The target was a bacterial chemotaxis phosphatase CheX-like domain-containing protein.

Target sequence: MNSADYKQLLKKAIIETIENLAFIQLIEAEDPRAFDSGPGYSQDMLSVYMPVKSEYGILIMSASNAILKETARNIFALEPDAEIGENVINDTVSELLNTVSGQFMRSLTPKDEFYELGLPVVGTFDLSNVNGESVSCAFETEHGDKLFISYIRISK

Starting binder sequence: SEEEDLRRRIRRLLERIEELDELERDPSPESDERLREFARDAREVFKEILKDGLLEIFREEAERLIEAARRVLRILKRRHREEERRQ

The two are predicted to dock like this:
Amino acid sequence: MNSADYKQLLKKAIIETIENLAFIQLIEAEDPRAFDSGPGYSQDMLSVYMPVKSEYGILIMSASNAILKETARNIFALEPDAEIGENVINDTVSELLNTVSGQFMRSLTPKDEFYELGLPVVGTFDLSNVNGESVSCAFETEHGDKLFISYIRISK
Amino acid sequence: SEEEDLRRRIRRLLERIEELDELERDPSPESDERLREFARDAREVFKEILKDGLLEIFREEAERLIEAARRVLRILKRRHREEERRQ
Repeated sequence: MNSADYKQLLKKAIIETIENLAFIQLIEAEDPRAFDSGPGYSQDMLSVYMPVKSEYGILIMSASNAILKETARNIFALEPDAEIGENVINDTVSELLNTVSGQFMRSLTPKDEFYELGLPVVGTFDLSNVNGESVSCAFETEHGDKLFISYIRISK
Repeated sequence: SEEEDLRRRIRRLLERIEELDELERDPSPESDERLREFARDAREVFKEILKDGLLEIFREEAERLIEAARRVLRILKRRHREEERRQ
């Protein structure tokens, strides 16, 4: 499977998850690197990552706080002006990545084969010593809120 | 089986969609809470469908549940606006 195939499956997983769970329409952005300092480095964004143990891979997602708050309000059926605390935001970003990763790996994995995922960790993944092939997708909402997701297959 | 357990949960939620008309017509704190409970339950089932990669199997049911959850959120949002105007 080549990089374009990985990217298409990743894009489909994130769009289906966000549009159906959060009721937020995503518009694909042209270039992930046009997002300022790269993935997860904006002050208004929260980052989460998750190992894909069966492929020696890592999923990395960053989403603006606005997206995460709206997601939380919709997932928990809260009032439109409900205050969303930090612990709920952290749980929301973790649950979103957990859901996206399951959908992504199921679509990537042959029907009767096994895949193994780790647990989501809120925070920025250290890329300084990582060698591997990667695919990335970047999105914006109609309000300009940003979401970024990347899958890296780490070289042994 | 996990698929059979999920199928039963889906069926029960689809039956609860029939209650939404009554809950919509009877605004109250109790009605609001039942609407919220439905929306949460439907989203949790949809999340499990996605996470387990079962969307192709359950696509039609999942779409019905999500549309019903979207309807519930619209009802609750409208009630919130109406309550603000009265106060």

All structures and effects on binding described here were computed, not measured.

The first step combined K51I and L55I and was predicted to leave binding about the same. Binder Lys51, in helix 2, had rested against target Asn98 and Thr99, and isoleucine kept only the contact with Thr99. In the following loop, binder Leu55 had grazed target Glu16 and Gln103, whereas isoleucine grazed Glu16 alone. Binder His80 also lost a hydrogen bond to target Glu79. The starting design remained the parent.

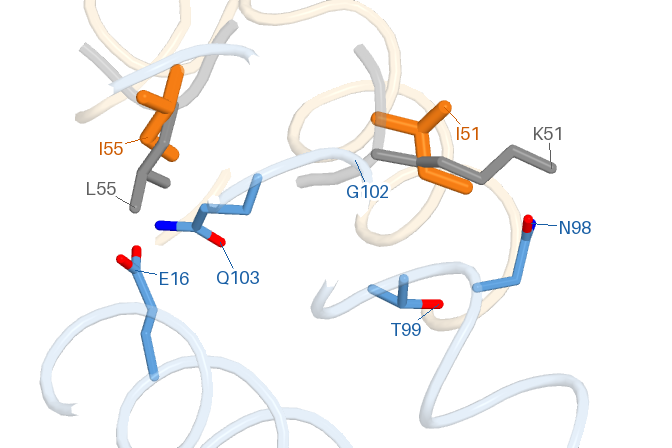
K51I and L55I near target Glu16, Asn98, Thr99 and Gln103, with old side chains in gray, new ones in orange and target residues in blue. These views use one predicted model apiece and draw its polar contacts as dashes; the discussion ignores those that don't recur across predictions.

Together, K47H, R70F and L73T were predicted to weaken binding, and were not kept. Binder Lys47 had formed a salt bridge with target Glu95 and lain against Leu21 and Thr99. In helix 3, binder Arg70 and Leu73 had both covered target Phe23, with Leu73 also reaching Asn74 and Ala77. The variant could not be placed reliably on the target. Disturbing both helices may have cost too much packing, but no single substitution could be blamed.

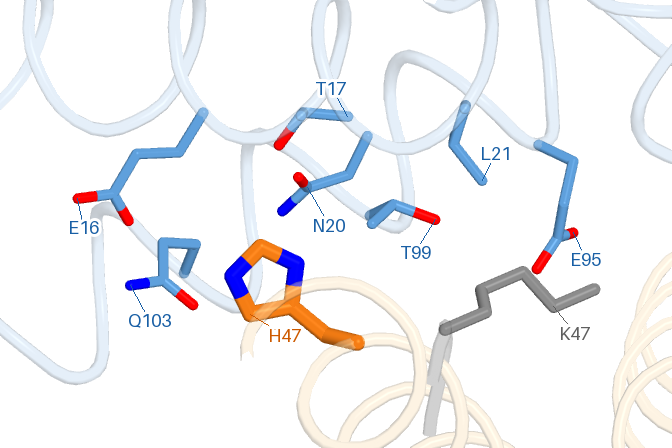
K47H with target Leu21, Glu95, Thr99 and neighboring residues.

K51R alone was predicted to strengthen binding and gave a new parent. Where the binder's lysine had packed against target Asn98 and Thr99, arginine brushed a wider area that also included Glu95, Gly102, Gln103 and Tyr115. Its broad, positively charged guanidinium group may have suited this largely polar surface, although such light contacts did not clearly explain the gain.

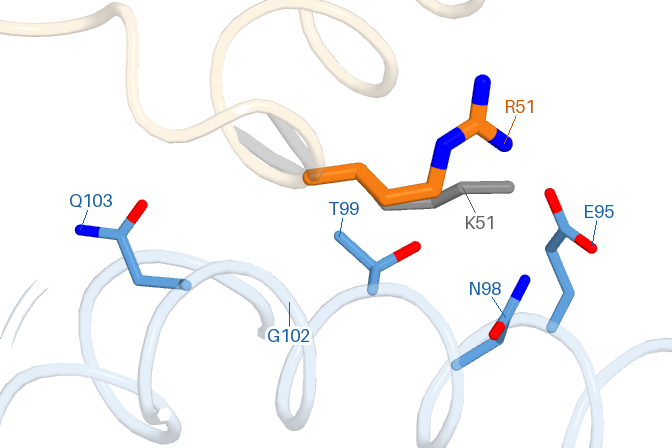
K51R beside target Glu95, Asn98, Thr99, Gly102 and Gln103.

With R36N, the binder was predicted to bind much worse, and the parent stood. Binder Arg36, in helix 2, had gripped a target loop, lying against Ala77, hydrogen bonding to its backbone and forming a salt bridge with Glu79. No dependable binding mode emerged with asparagine, which probably lacked both the reach and the charge to hold that loop.

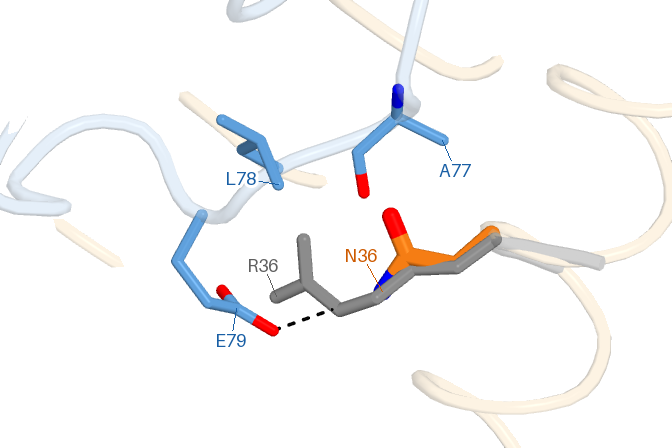
R36N beside target Ala77, Leu78 and Glu79.

The next step paired F46Y with R51I and was predicted to weaken binding greatly. Binder Phe46, in helix 2, had sat against target Asn20 and Leu21. The pair added a hydroxyl to that ring and removed the charge at binder position 51. The modelled complex was too uncertain to reveal new contacts or separate the two effects, and both substitutions were dropped.

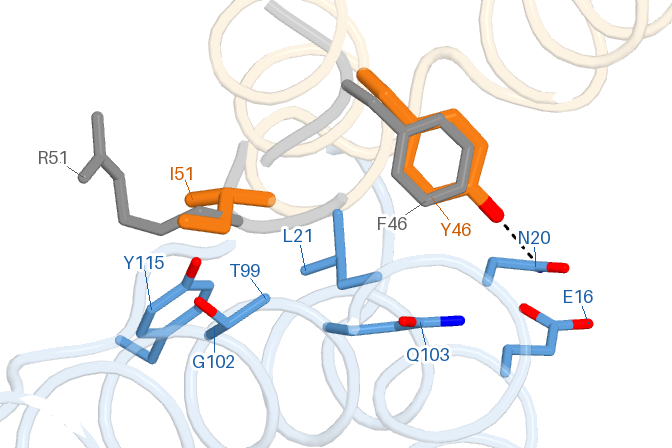
F46Y and R51I near target Asn20, Leu21, Thr99, Gln103 and Tyr115.

R51E with H80V was also predicted to bind far worse and was set aside. Binder His80, in helix 3, had touched target Pro80 and hydrogen bonded to Glu79, which a valine side chain cannot do. Glutamate at binder position 51 reversed a charge near target Glu95 and may have been repelled. Without a reliable model of the complex, either explanation remained possible.

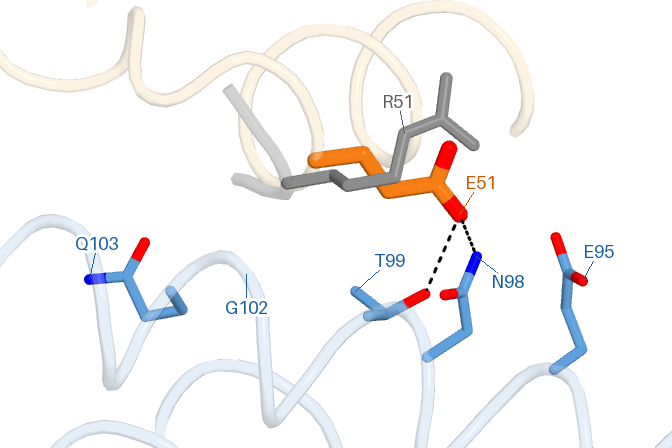
R51E beside target Glu95, Asn98, Thr99, Gly102 and Gln103.

Combining L50E and L55R was predicted to weaken binding, leaving the parent unchanged. Binder Leu50, in helix 2, had nestled against target Thr17 and Thr99, while Leu55 had only skimmed Glu16 and Gln103. The variant found no well-defined position on the target. Stripping water from a carboxylate between the threonines could have been costly, though the arginine may have contributed.

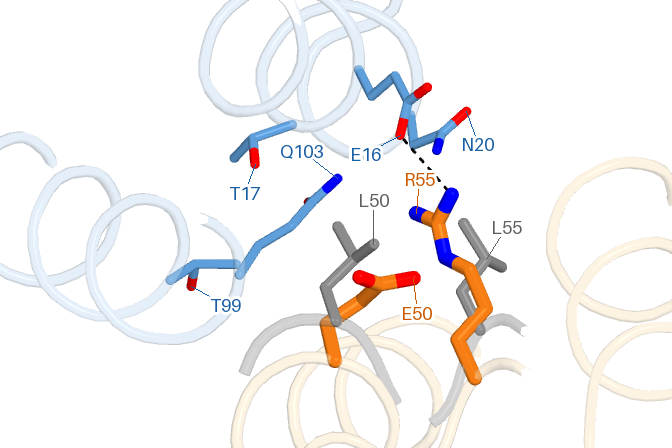
L50E and L55R near target Glu16, Thr17, Asn20, Thr99 and Gln103.

R70E was predicted to bind worse and was discarded. The binder's glutamate still lay against target Phe23, as arginine had, so no lost contact accounted for the result. Charge was a plausible cause: an aromatic face generally favors a cation over an anion, and target Glu19 was nearby.

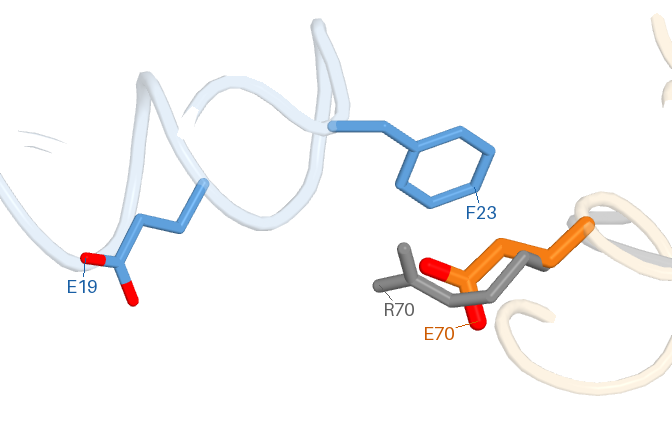
R70E beside target Glu19 and Phe23.

The step introducing K47M and L50A was predicted to strengthen binding, and both were carried forward. Binder Met47 gave up the lysine's salt bridge with target Glu95, but kept Leu21 and reached Ile75, a natural setting for a flexible, nonpolar side chain. Binder Ala50 touched target Gln103 instead of Thr17 and Thr99. Elsewhere, binder Leu55 settled against Gln103, and binder Ile66 left target Phe23. The smaller alanine may have let the helix reseat itself, but neither substitution was tested alone.

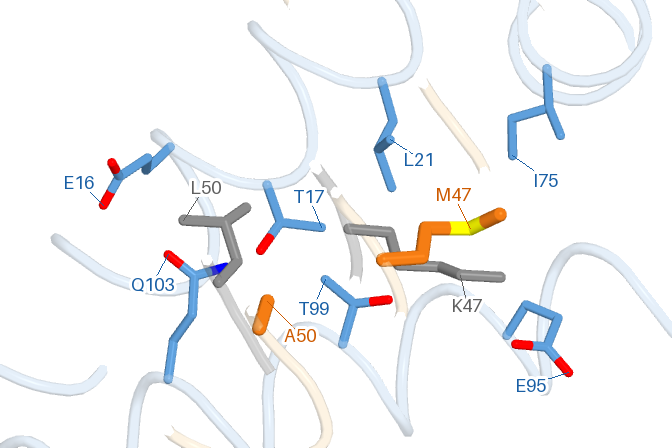
K47M and L50A near target Thr17, Leu21, Ile75, Glu95, Thr99 and Gln103.

F46Y, now on its own, was predicted to improve binding and joined the parent. The binder's ring still lay against target Asn20 and Leu21, and the tyrosine added a hydrogen bond to Asn20, the likely source of the gain. Its earlier predicted loss alongside R51I may therefore have reflected that partner, or the different residues then at binder positions 47 and 50.

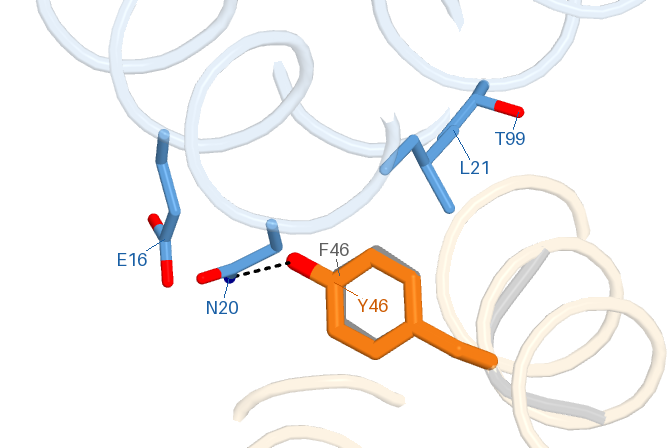
F46Y beside target Glu16, Asn20, Leu21 and Thr99.

D52Y and E84K together made little difference to predicted binding and were not retained. At binder position 52, in helix 2, aspartate and tyrosine alike only grazed target Tyr115. Near the end of helix 3, binder Glu84 had no persistent partner, and lysine came only into marginal contact with target Asp81. Both positions seemed too peripheral to matter much.

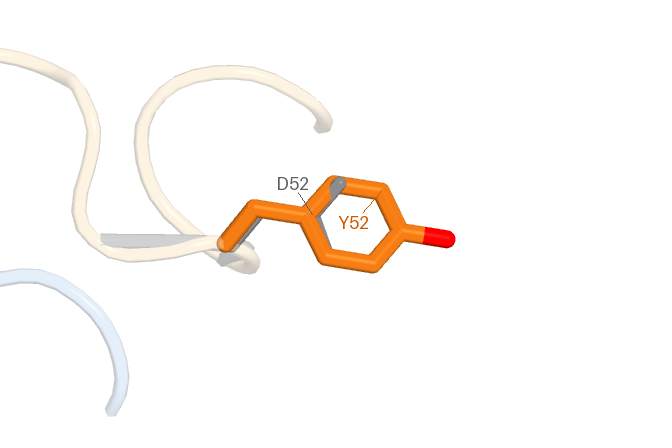
D52Y, with no target residue close enough to be drawn.

Predicted binding was likewise about unchanged by I66V, so isoleucine stayed. Both side chains packed from binder helix 3 against target Asn20, suggesting that the extra carbon of isoleucine added little. Binder Arg43 lost its contact with target Ile75 without evident cost.

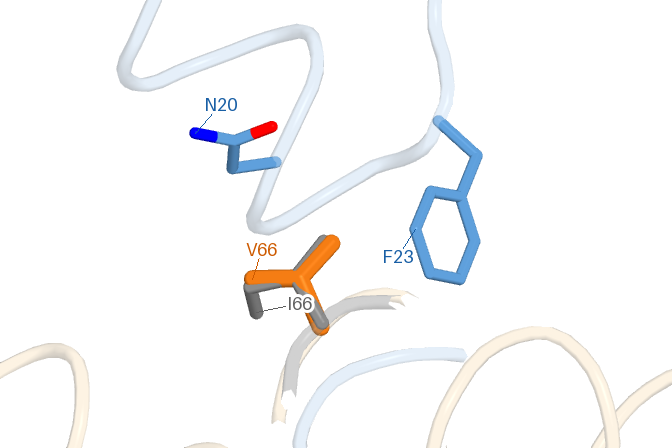
I66V beside target Asn20 and Phe23.

R36E was predicted to weaken binding sharply and was rejected. The binder's glutamate still touched target Ala77, but the backbone hydrogen bond and the salt bridge with Glu79 were gone, and like charges now stood near each other. A new salt bridge between binder Lys77 and target Glu70 did not compensate. Taken with R36N, this suggested that the loop needed a long, positively charged hydrogen bond donor.

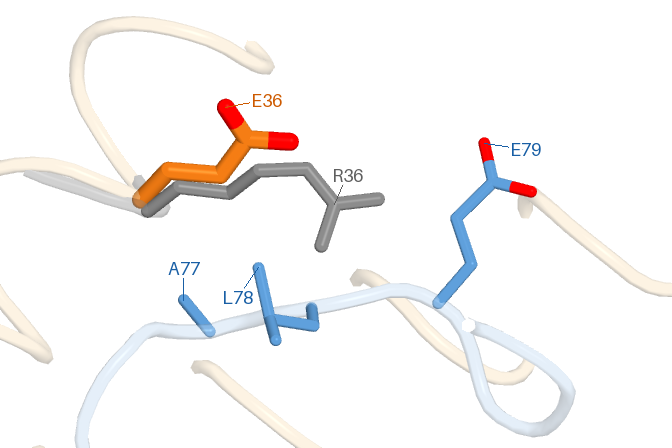
R36E beside target Ala77, Leu78 and Glu79.

Y46E with A50E was predicted to bind much worse, and neither was kept. Binder Tyr46 had supplied packing against target Asn20 and Leu21 and a hydrogen bond to Asn20, while binder Ala50 had come close enough to target Gln103 for their backbones to hydrogen bond. No trustworthy arrangement was found for the variant. Placing carboxylates on this closely fitting face, near target Glu16, was probably unfavorable.

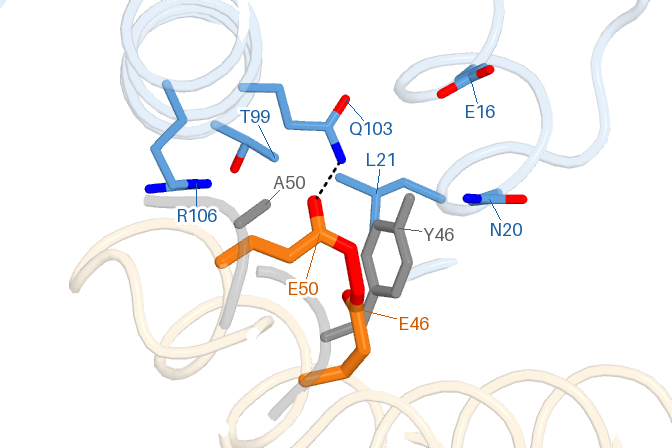
Y46E and A50E near target Glu16, Asn20, Leu21, Thr99, Gln103 and Arg106.

The combination of R43L, E56D and K77R was predicted to strengthen binding greatly and became the parent. Binder Arg43, in helix 2, had hydrogen bonded to the backbones of target Leu21 and Asn74 and also touched Phe23 and Ile75. Leucine kept only the packing against Leu21 and Asn74, but may have avoided the cost of burying a charge. In helix 3, binder Lys77 had lacked a stable partner, whereas arginine formed a salt bridge with target Glu70 and a hydrogen bond to Asn74. Binder Tyr46 also gained contact with target Thr99. Binder loop position 56 made no lasting contact before or after, so the other substitutions were the likelier contributors, although none was isolated.

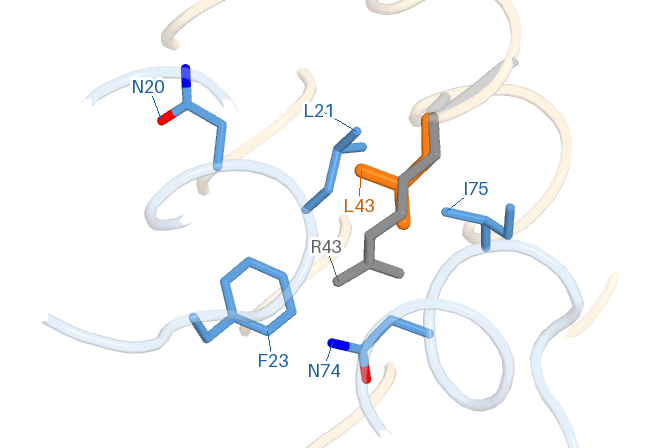
R43L beside target Asn20, Leu21, Phe23, Asn74 and Ile75.

Y46R was predicted to bind about as well as the parent and was not adopted. The binder's arginine preserved the hydrogen bond and packing with target Asn20 but lost Leu21 and Thr99. An aromatic ring thus appeared dispensable when another large side chain could engage Asn20.

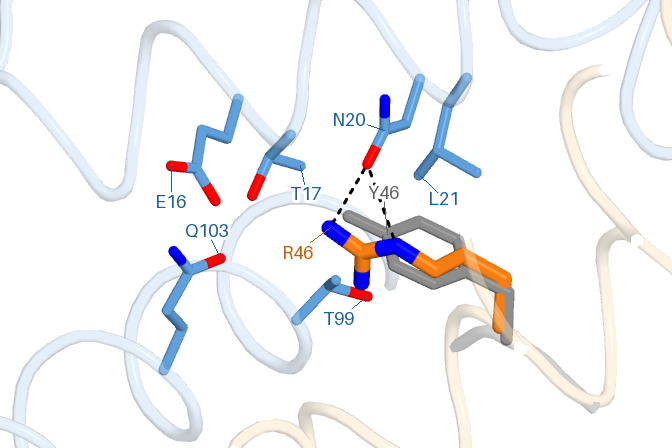
Y46R near target Glu16, Asn20, Leu21, Thr99 and Gln103.

The best design overall carried R43L, F46Y, K47M, L50A, K51R, E56D and K77R. It was predicted to bind far better than the starting design, with a confidently modelled interface.

Final binder sequence: SEEEDLRRRIRRLLERIEELDELERDPSPESDERLREFARDALEVYMEIARDGLLDIFREEAERLIEAARRVLRILRRRHREEERRQ

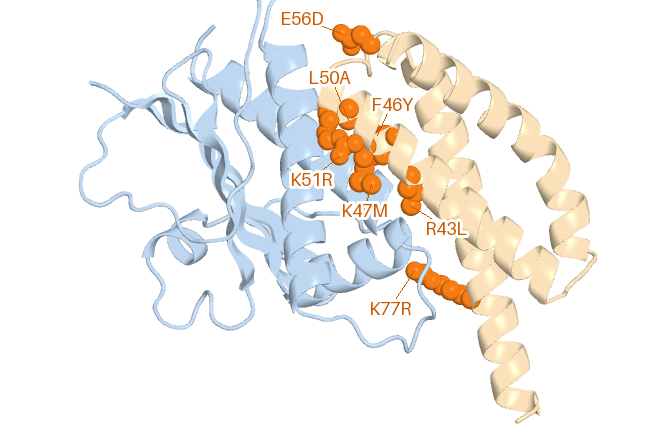
The whole final complex, with the target in pale blue, the binder in pale orange and side chains that differ from the start as orange spheres.

For this target, the predictions favored a mostly nonpolar center bordered by arginines. In the center, binder Leu43 and Met47 covered target Leu21, with Met47 reaching Ile75, and the small Ala50 fitted against target Thr99. Binder Leu73 and Arg70 covered target Phe23. Binder position 46 was best served by a large side chain able to hydrogen bond to target Asn20, either tyrosine or arginine.

Around this center, single substitutions most clearly supported arginine at binder position 36, against target Ala77 and Glu79, and also favored it at 51, beside target Asn98, and at 70. Binder Arg77, paired with target Glu70 and Asn74, belonged to a strongly favored combination, and the untested binder Arg59 formed a salt bridge with target Glu16. The changes tried at binder positions 52, 66 and 84 mattered little. The predictions argued against asparagine at binder position 36, against glutamate at 36 or 70 and, less certainly because other substitutions came with it, against glutamate at 46, 50 or 51.